# Designing a minibinder against a bacterial HxlR-type protein

The target is a bacterial HTH hxlR-type domain-containing protein: MAGNKFQTQDMMARCVPMTSVQAVLGGKWKILILWYIAFYKVQRFGQLMRRLDGITQSSLTKQLRELEQDGFLHREIYKEIPPKVEYSLTELGQSFTPILNQMMIWSEAHLCPPDYINPFGEDRTLPE

The starting design is a 69-residue minibinder: SREVLREVRRLIEEVKDTPPTRLFKKLLRVFAGEFEEAVRAGDESNARDLELLLRTIMESLREWVRKHQ

Backbone model:
Amino acid sequence: MAGNKFQTQDMMARCVPMTSVQAVLGGKWKILILWYIAFYKVQRFGQLMRRLDGITQSSLTKQLRELEQDGFLHREIYKEIPPKVEYSLTELGQSFTPILNQMMIWSEAHLCPPDYINPFGEDRTLPE
Amino acid sequence: SREVLREVRRLIEEVKDTPPTRLFKKLLRVFAGEFEEAVRAGDESNARDLELLLRTIMESLREWVRKHQ
């Protein structure tokens, strides 16, 4: 059974060094949130809800607010009906991308099960 | 091997604490601990990869400081 089929988000949560980094970032989802925003450049709340299987709306709201307060994310509100809210990386968030890449490589080599299939495919290098 | 830990400690002491640099320093401390555990356990593969991760964090912190201090 391929890992992607069963619980990709759960496998990623187990494979990312969440325990060690969780205390630093203050939440188990923050690494994944930063990764998705770095990879796709811009994300909306609903896109993150769909990508982060198992996260609650209140938890995602809290995590995004904390990342914004810590200077990693820029939140843009477009005045249209209904309002559109987008999240992107700040300069500080962008400086974190090499670290995110190395943490992903490290976790795959040392923490993931041998049959783990990366949900991002073979190309998991974040764009600069 | 022990050289990377000395470099980490030196960088932590040299860099002024700001909200951004405190986060980099916390990551350095966490992964320095992971590195020490890997060395203690004789897990040379893990220790080597953790050294690379530590050097990546240090480089990002140095670059941040260069641009903002």

The site is mostly helical. The target's Val24, Leu25, Phe72, Leu92, Phe96, Ile99, Met103 and Trp106 form a hydrophobic surface, accompanied by polar Glu91, Gln102 and His110. The binder meets it mainly with helices 2 and 3. All structures and binding changes here come from computational prediction, and none is measured.

## L23F/F24V/D49N/K67V

Binder Leu23 rests on target Leu25 and Phe72, and Phe24 on target Leu92 and Ile99. Binder Asp49 hydrogen-bonds to target His110, while Lys67 forms a salt bridge with target Glu91.

The predicted verdict is greatly reduced binding, with no reliable placement of the binder. Shrinking Phe24 may leave a cavity, but the four effects cannot be separated.

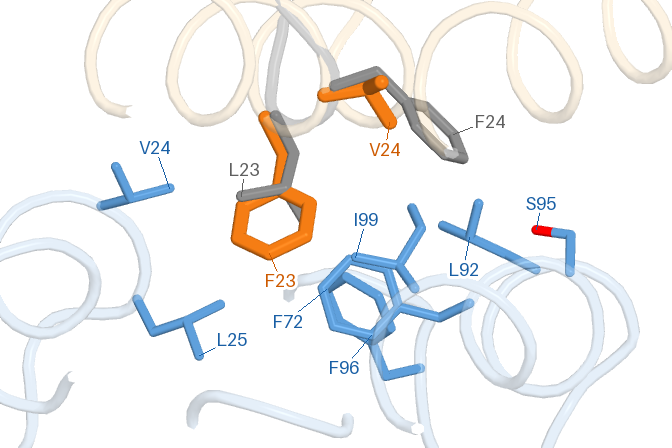
L23F/F24V overlaid on the starting pose, with old side chains gray, new ones orange and target residues, including Phe72 and Leu92, blue. Throughout, dashed lines are the polar contacts of just the one model drawn; the text goes by what most predictions agree on, which may be fewer bonds.

## I57V

Binder Ile57, in helix 3, touches target Ile99. The variant is expected to lose much of its affinity, and its position becomes uncertain. Valine is just one carbon smaller, which suggests that packing here tolerates little empty space.

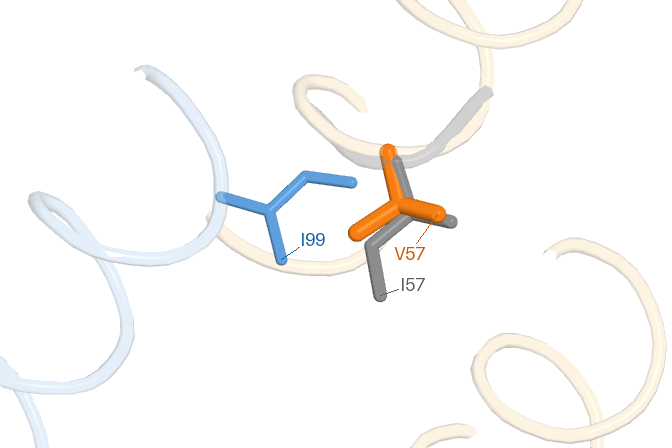
I57V overlaid on the starting pose beside target Ile99.

## P19K/P20E/L52R/S60A

In the binder's loop, Pro19 has no steady partner and Pro20 touches target Leu92. In helix 3, Leu52 meets target Gln102, while Ser60 touches target Ile99 and hydrogen-bonds to the backbone of target Ser95.

According to the prediction, this candidate binds better and becomes the parent sequence, the base for further substitutions. Lys19 hydrogen-bonds to the backbone of target Gln69 and touches Asp70. The other three keep their packing partners, though Ala60 gives up the hydrogen bond. The new loop contact may help, but it is not tested alone.

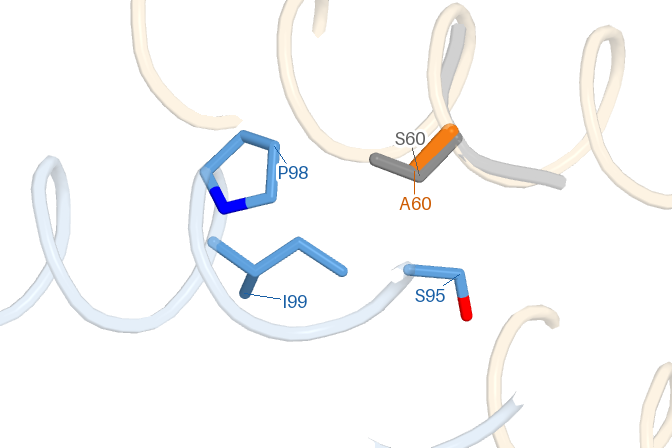
S60A with target Ser95, Pro98 and Ile99.

## F24M/T56V

Binder Phe24 contacts target Leu92 and Ile99, and Thr56 sits against target Pro98, Ile99 and Gln102. The computed verdict is much weaker binding, without a dependable pose. Losing either the aromatic ring or the threonine hydroxyl could be responsible.

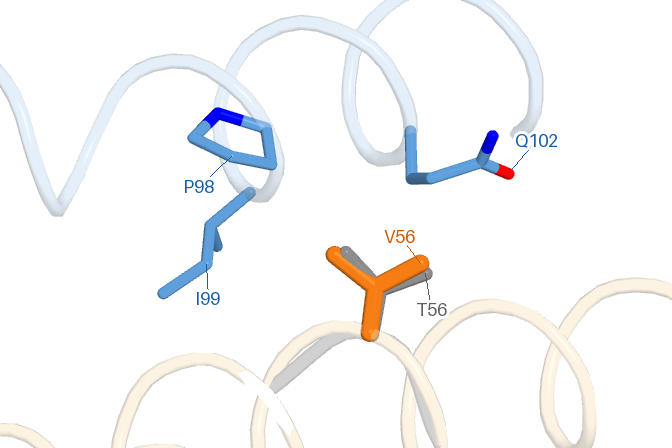
T56V overlaid on the parent's pose near target Pro98, Ile99 and Gln102.

## N46D

Binder Asn46, in helix 3, hydrogen-bonds to target Trp106 and touches His110. The variant is predicted to lose affinity sharply, and no clear pose emerges. Aspartate has nearly the same shape, so the likely problem is its negative charge or the loss of the amide's hydrogen-bond donor.

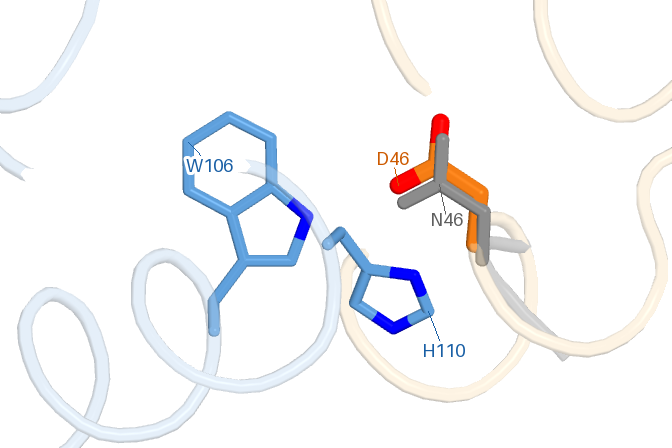
N46D overlaid on the parent's pose beside target Trp106 and His110.

## L50R/K67T

Binder Leu50 lies against target Trp106, while Lys67 now only grazes target Glu91. In the prediction, this candidate binds far worse than the parent sequence and cannot be placed reliably. Charged arginine plausibly suits leucine's hydrophobic setting poorly, though K67T may contribute.

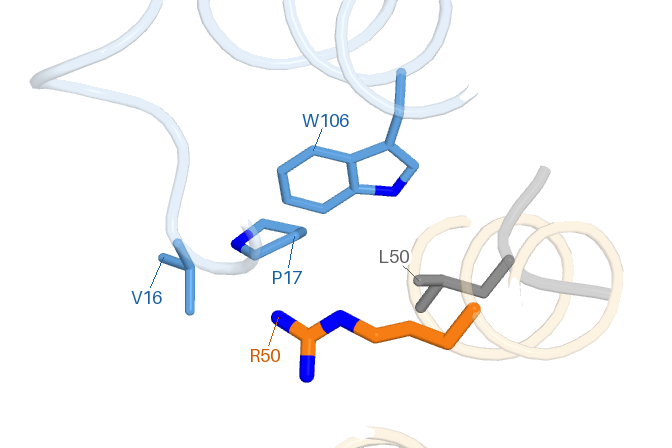
L50R with target Val16, Pro17 and Trp106.

## L53F

Binder Leu53, in helix 3, touches target Gln102 and Met103. The modelled verdict is reduced binding.

Phe53 keeps both partners and adds target Pro17 and Trp106. However, binder Phe31 trades target Met103 and Trp106 for Pro17 and Ser20, and binder Asn46 loses its hydrogen bond. The larger ring seems to gain contacts by displacing its neighbours.

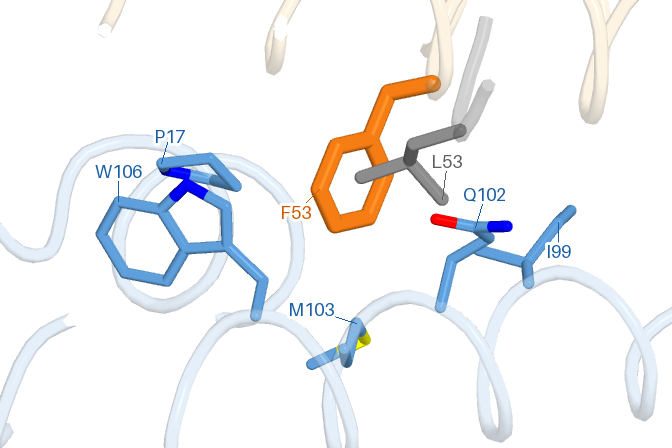
L53F with target Pro17, Gln102, Met103 and Trp106.

## D17E/L23M

Binder Asp17, in the loop, has no steady target contact, and Leu23 currently touches target Phe72 and Phe96. The variant is predicted to gain affinity, and both substitutions are carried forward.

Met23 adds target Val24 and Leu25, and binder Phe24 gains target Phe96. Glu17 still has no partner, so a better fit by flexible methionine is the likelier explanation, though it is not isolated.

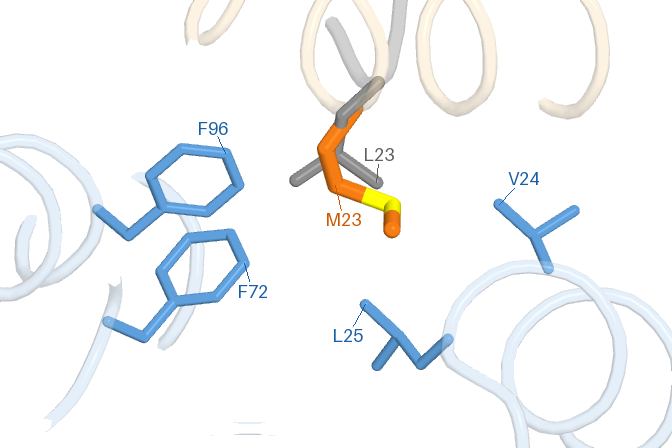
L23M among target Val24, Leu25, Phe72 and Phe96.

## E20D/F31E/R52I/L53D

Binder Glu20 touches target Leu92, and Phe31 meets target Val21, Met103 and Trp106. Binder Arg52 and Leu53 share target Gln102, with Leu53 also reaching Met103.

The prediction has this candidate binding far worse than the parent sequence, with no trustworthy pose. Carboxylates at positions 31 and 53 would probably be costly to bury, since they must shed water against a largely nonpolar surface.

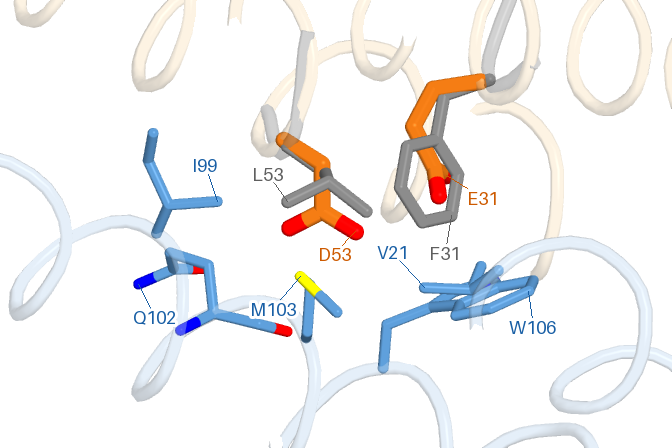
F31E/L53D overlaid on the parent's pose near target Val21, Met103 and Trp106.

## M23Q/F24I/N46H/I57M

Binder Met23, Phe24 and Ile57 cover hydrophobic target residues including Phe72, Phe96 and Ile99, while Asn46 hydrogen-bonds to target Trp106. The predicted verdict is greatly reduced binding, and the new contacts are uncertain. Added polarity at position 23 or altered shape at any of the others could disrupt the fit.

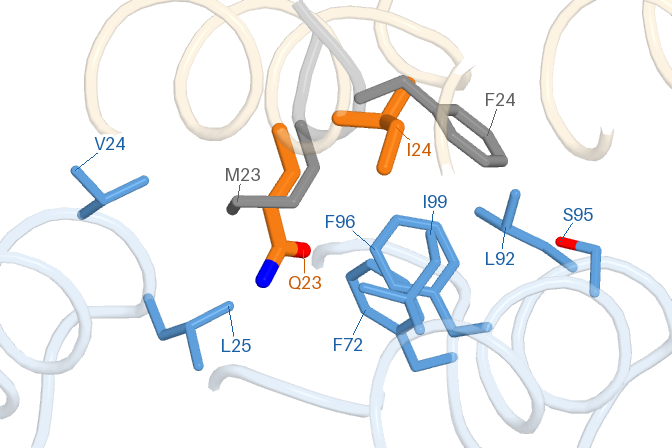
M23Q/F24I overlaid on the parent's pose near target Phe72, Leu92 and Phe96.

## E34D/L53I

Binder Glu34, in helix 2, brushes target Pro17 and Ser20, and Leu53 contacts target Gln102 and Met103. The variant is expected to lose much of its affinity and has no settled pose. Isoleucine branches closer to the backbone than leucine and may fit poorly, although E34D cannot be excluded.

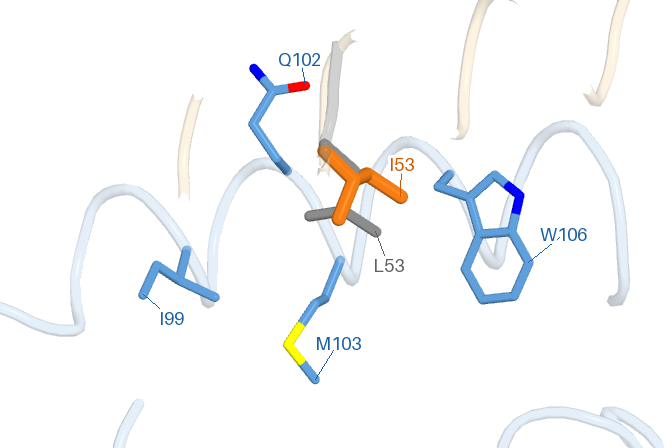
L53I overlaid on the parent's pose beside target Gln102 and Met103.

## E34R

Here binder Glu34, with its faint contact to target Pro17 and Ser20, changes alone. According to the prediction, the variant binds better than the parent sequence, and replaces it.

Arg34 only skims target Trp106 and Leu111, so contacts do not explain the gain. Reversing the charge may improve the local electrostatics.

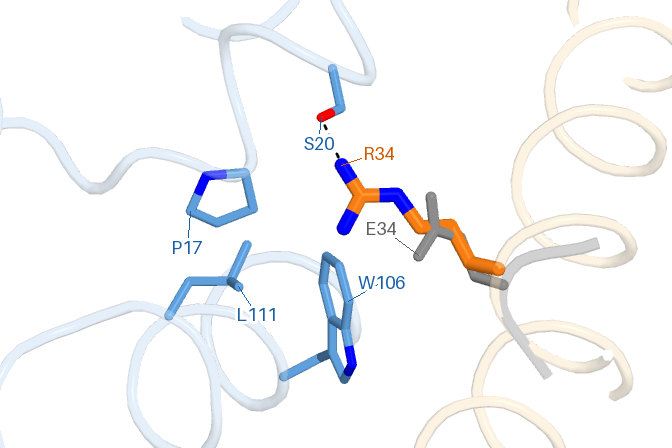
E34R with target Pro17, Ser20, Trp106 and Leu111.

## F31L/L50M

Binder Phe31 and Leu50 both touch target Trp106, and Phe31 also meets Met103. The computed verdict is much weaker binding.

Leu31 merely grazes target Pro17, Ser20 and Val21, while Met50 moves to target Val16 and Pro17. Binder Asp49 replaces Asn46 in hydrogen-bonding to target Trp106, and binder Met23 and Phe24 lose target Phe96. The original pair appears to hold the wider interface in register.

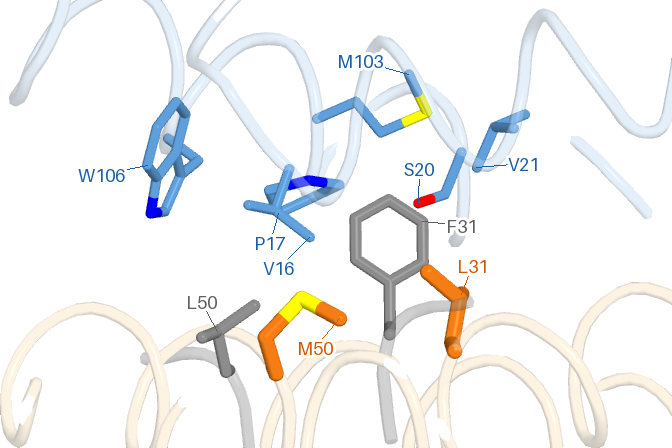
F31L/L50M with target Val16, Pro17, Met103 and Trp106.

## K19A/E20T/R34K/D49F

Binder Lys19 lightly touches target Gln69 and Asp70, and Glu20 meets target Leu92. Binder Arg34 skims target Trp106 and Leu111, and Asp49 hydrogen-bonds to target His110.

The variant is predicted to lose affinity heavily, leaving its placement unresolved. A bulky ring at polar position 49 is one possible cause among the four substitutions.

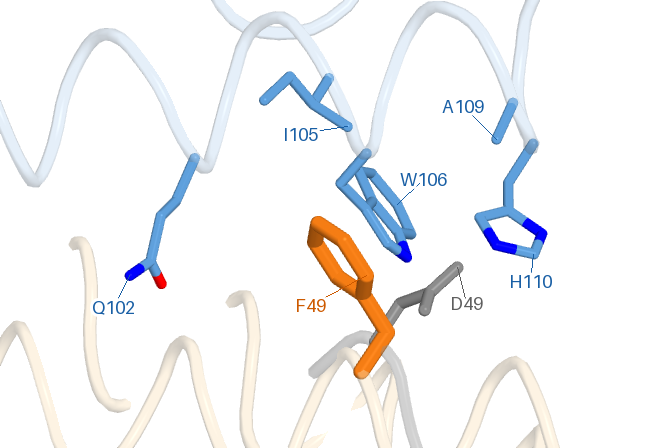
D49F with target Trp106, Ala109 and His110.

## M23D/L27F/R52H/H68L

Binder Met23 and Leu27 share target Phe96, with Met23 also on Phe72. Binder Arg52 touches target Gln102, and His68 hydrogen-bonds to target Glu91.

As modelled, this candidate binds far worse than the parent sequence and lacks a reliable pose. Buried charge at 23, crowding at 27 and a lost hydrogen bond at 68 are all plausible causes.

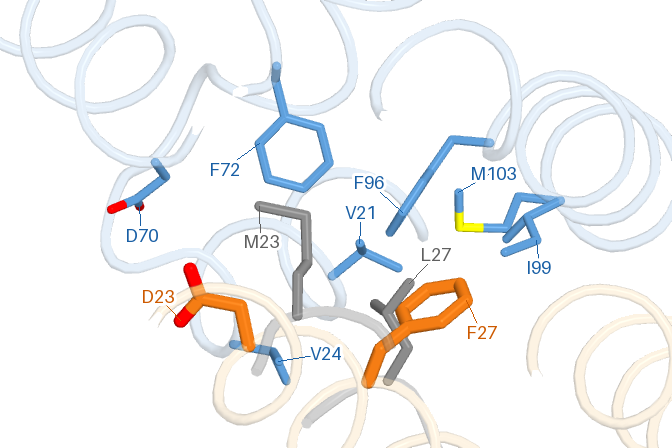
M23D/L27F overlaid on the parent's pose near target Val24, Phe72 and Phe96.

## R10E/K19P/D49S/R52E

Binder Arg10, in helix 1, has no steady target contact, and Lys19 grazes target Gln69 and Asp70. Binder Asp49 hydrogen-bonds to target His110, and Arg52 touches target Gln102.

The predicted verdict is essentially unchanged binding, so the parent sequence stays. Pro19 touches target Asp70, Glu52 keeps target Gln102, and Ser49 loses the hydrogen bond. These positions seem tolerant, although new packing by binder Met23 and Leu27 may offset a loss.

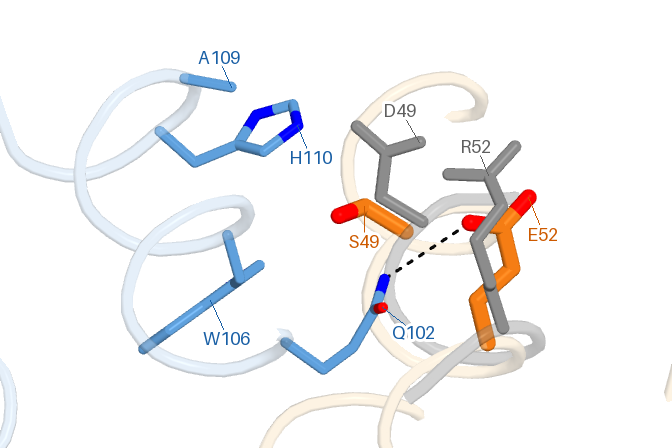
D49S/R52E with target Gln102, Trp106 and His110.

## E44F

Binder Glu44, in helix 3, makes no steady contact with the target. The variant is expected to gain affinity, and the substitution is kept.

Phe44 has no target partner either, though binder Leu27 gains target Met103. Any benefit is presumably indirect, perhaps through how the binder's helices settle.

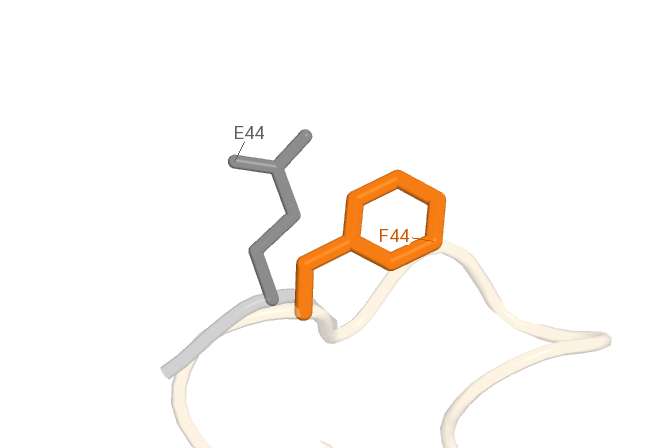
E44F, with no target residue near enough to draw.

## The final design

The best design carries D17E/P19K/P20E/L23M/E34R/E44F/L52R/S60A. It is predicted to bind far better than the start, with a confidently modelled interface.

Its sequence is: SREVLREVRRLIEEVKETKETRMFKKLLRVFAGRFEEAVRAGDFSNARDLERLLRTIMEALREWVRKHQ

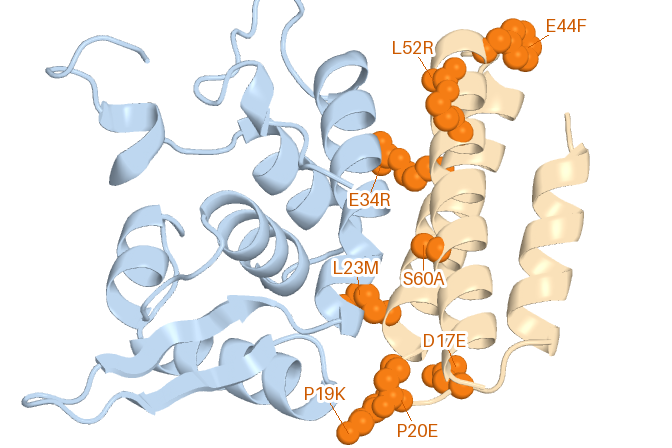
The final complex, with the target pale blue, the binder pale orange and side chains that differ from the start as orange spheres.

## What this target wants from a binder

The predictions favor a closely fitted hydrophobic core. On binder helix 2, that means flexible Met23, aromatic Phe24 and aliphatic Leu27 around target Phe96, with Phe31 against target Met103 and Trp106. On helix 3, it means Leu50 on target Trp106, Leu53 on target Met103, and Thr56 and Ile57 on target Ile99.

Around this core, they favor a neutral amide at binder position 46 and arginine over glutamate at 34. Binder Lys67 and His68 supply polar partners for target Glu91, while positions 19, 49 and 52 appear to allow some variety. Away from the contact surface, phenylalanine is preferred to glutamate at 44.

The clearest things to avoid in the binder are shortening Ile57, enlarging Leu53 to a ring and making Asn46 acidic, each of which lowers predicted binding on its own. Charge in the hydrophobic core also looks unfavorable, though that evidence comes only from combined substitutions.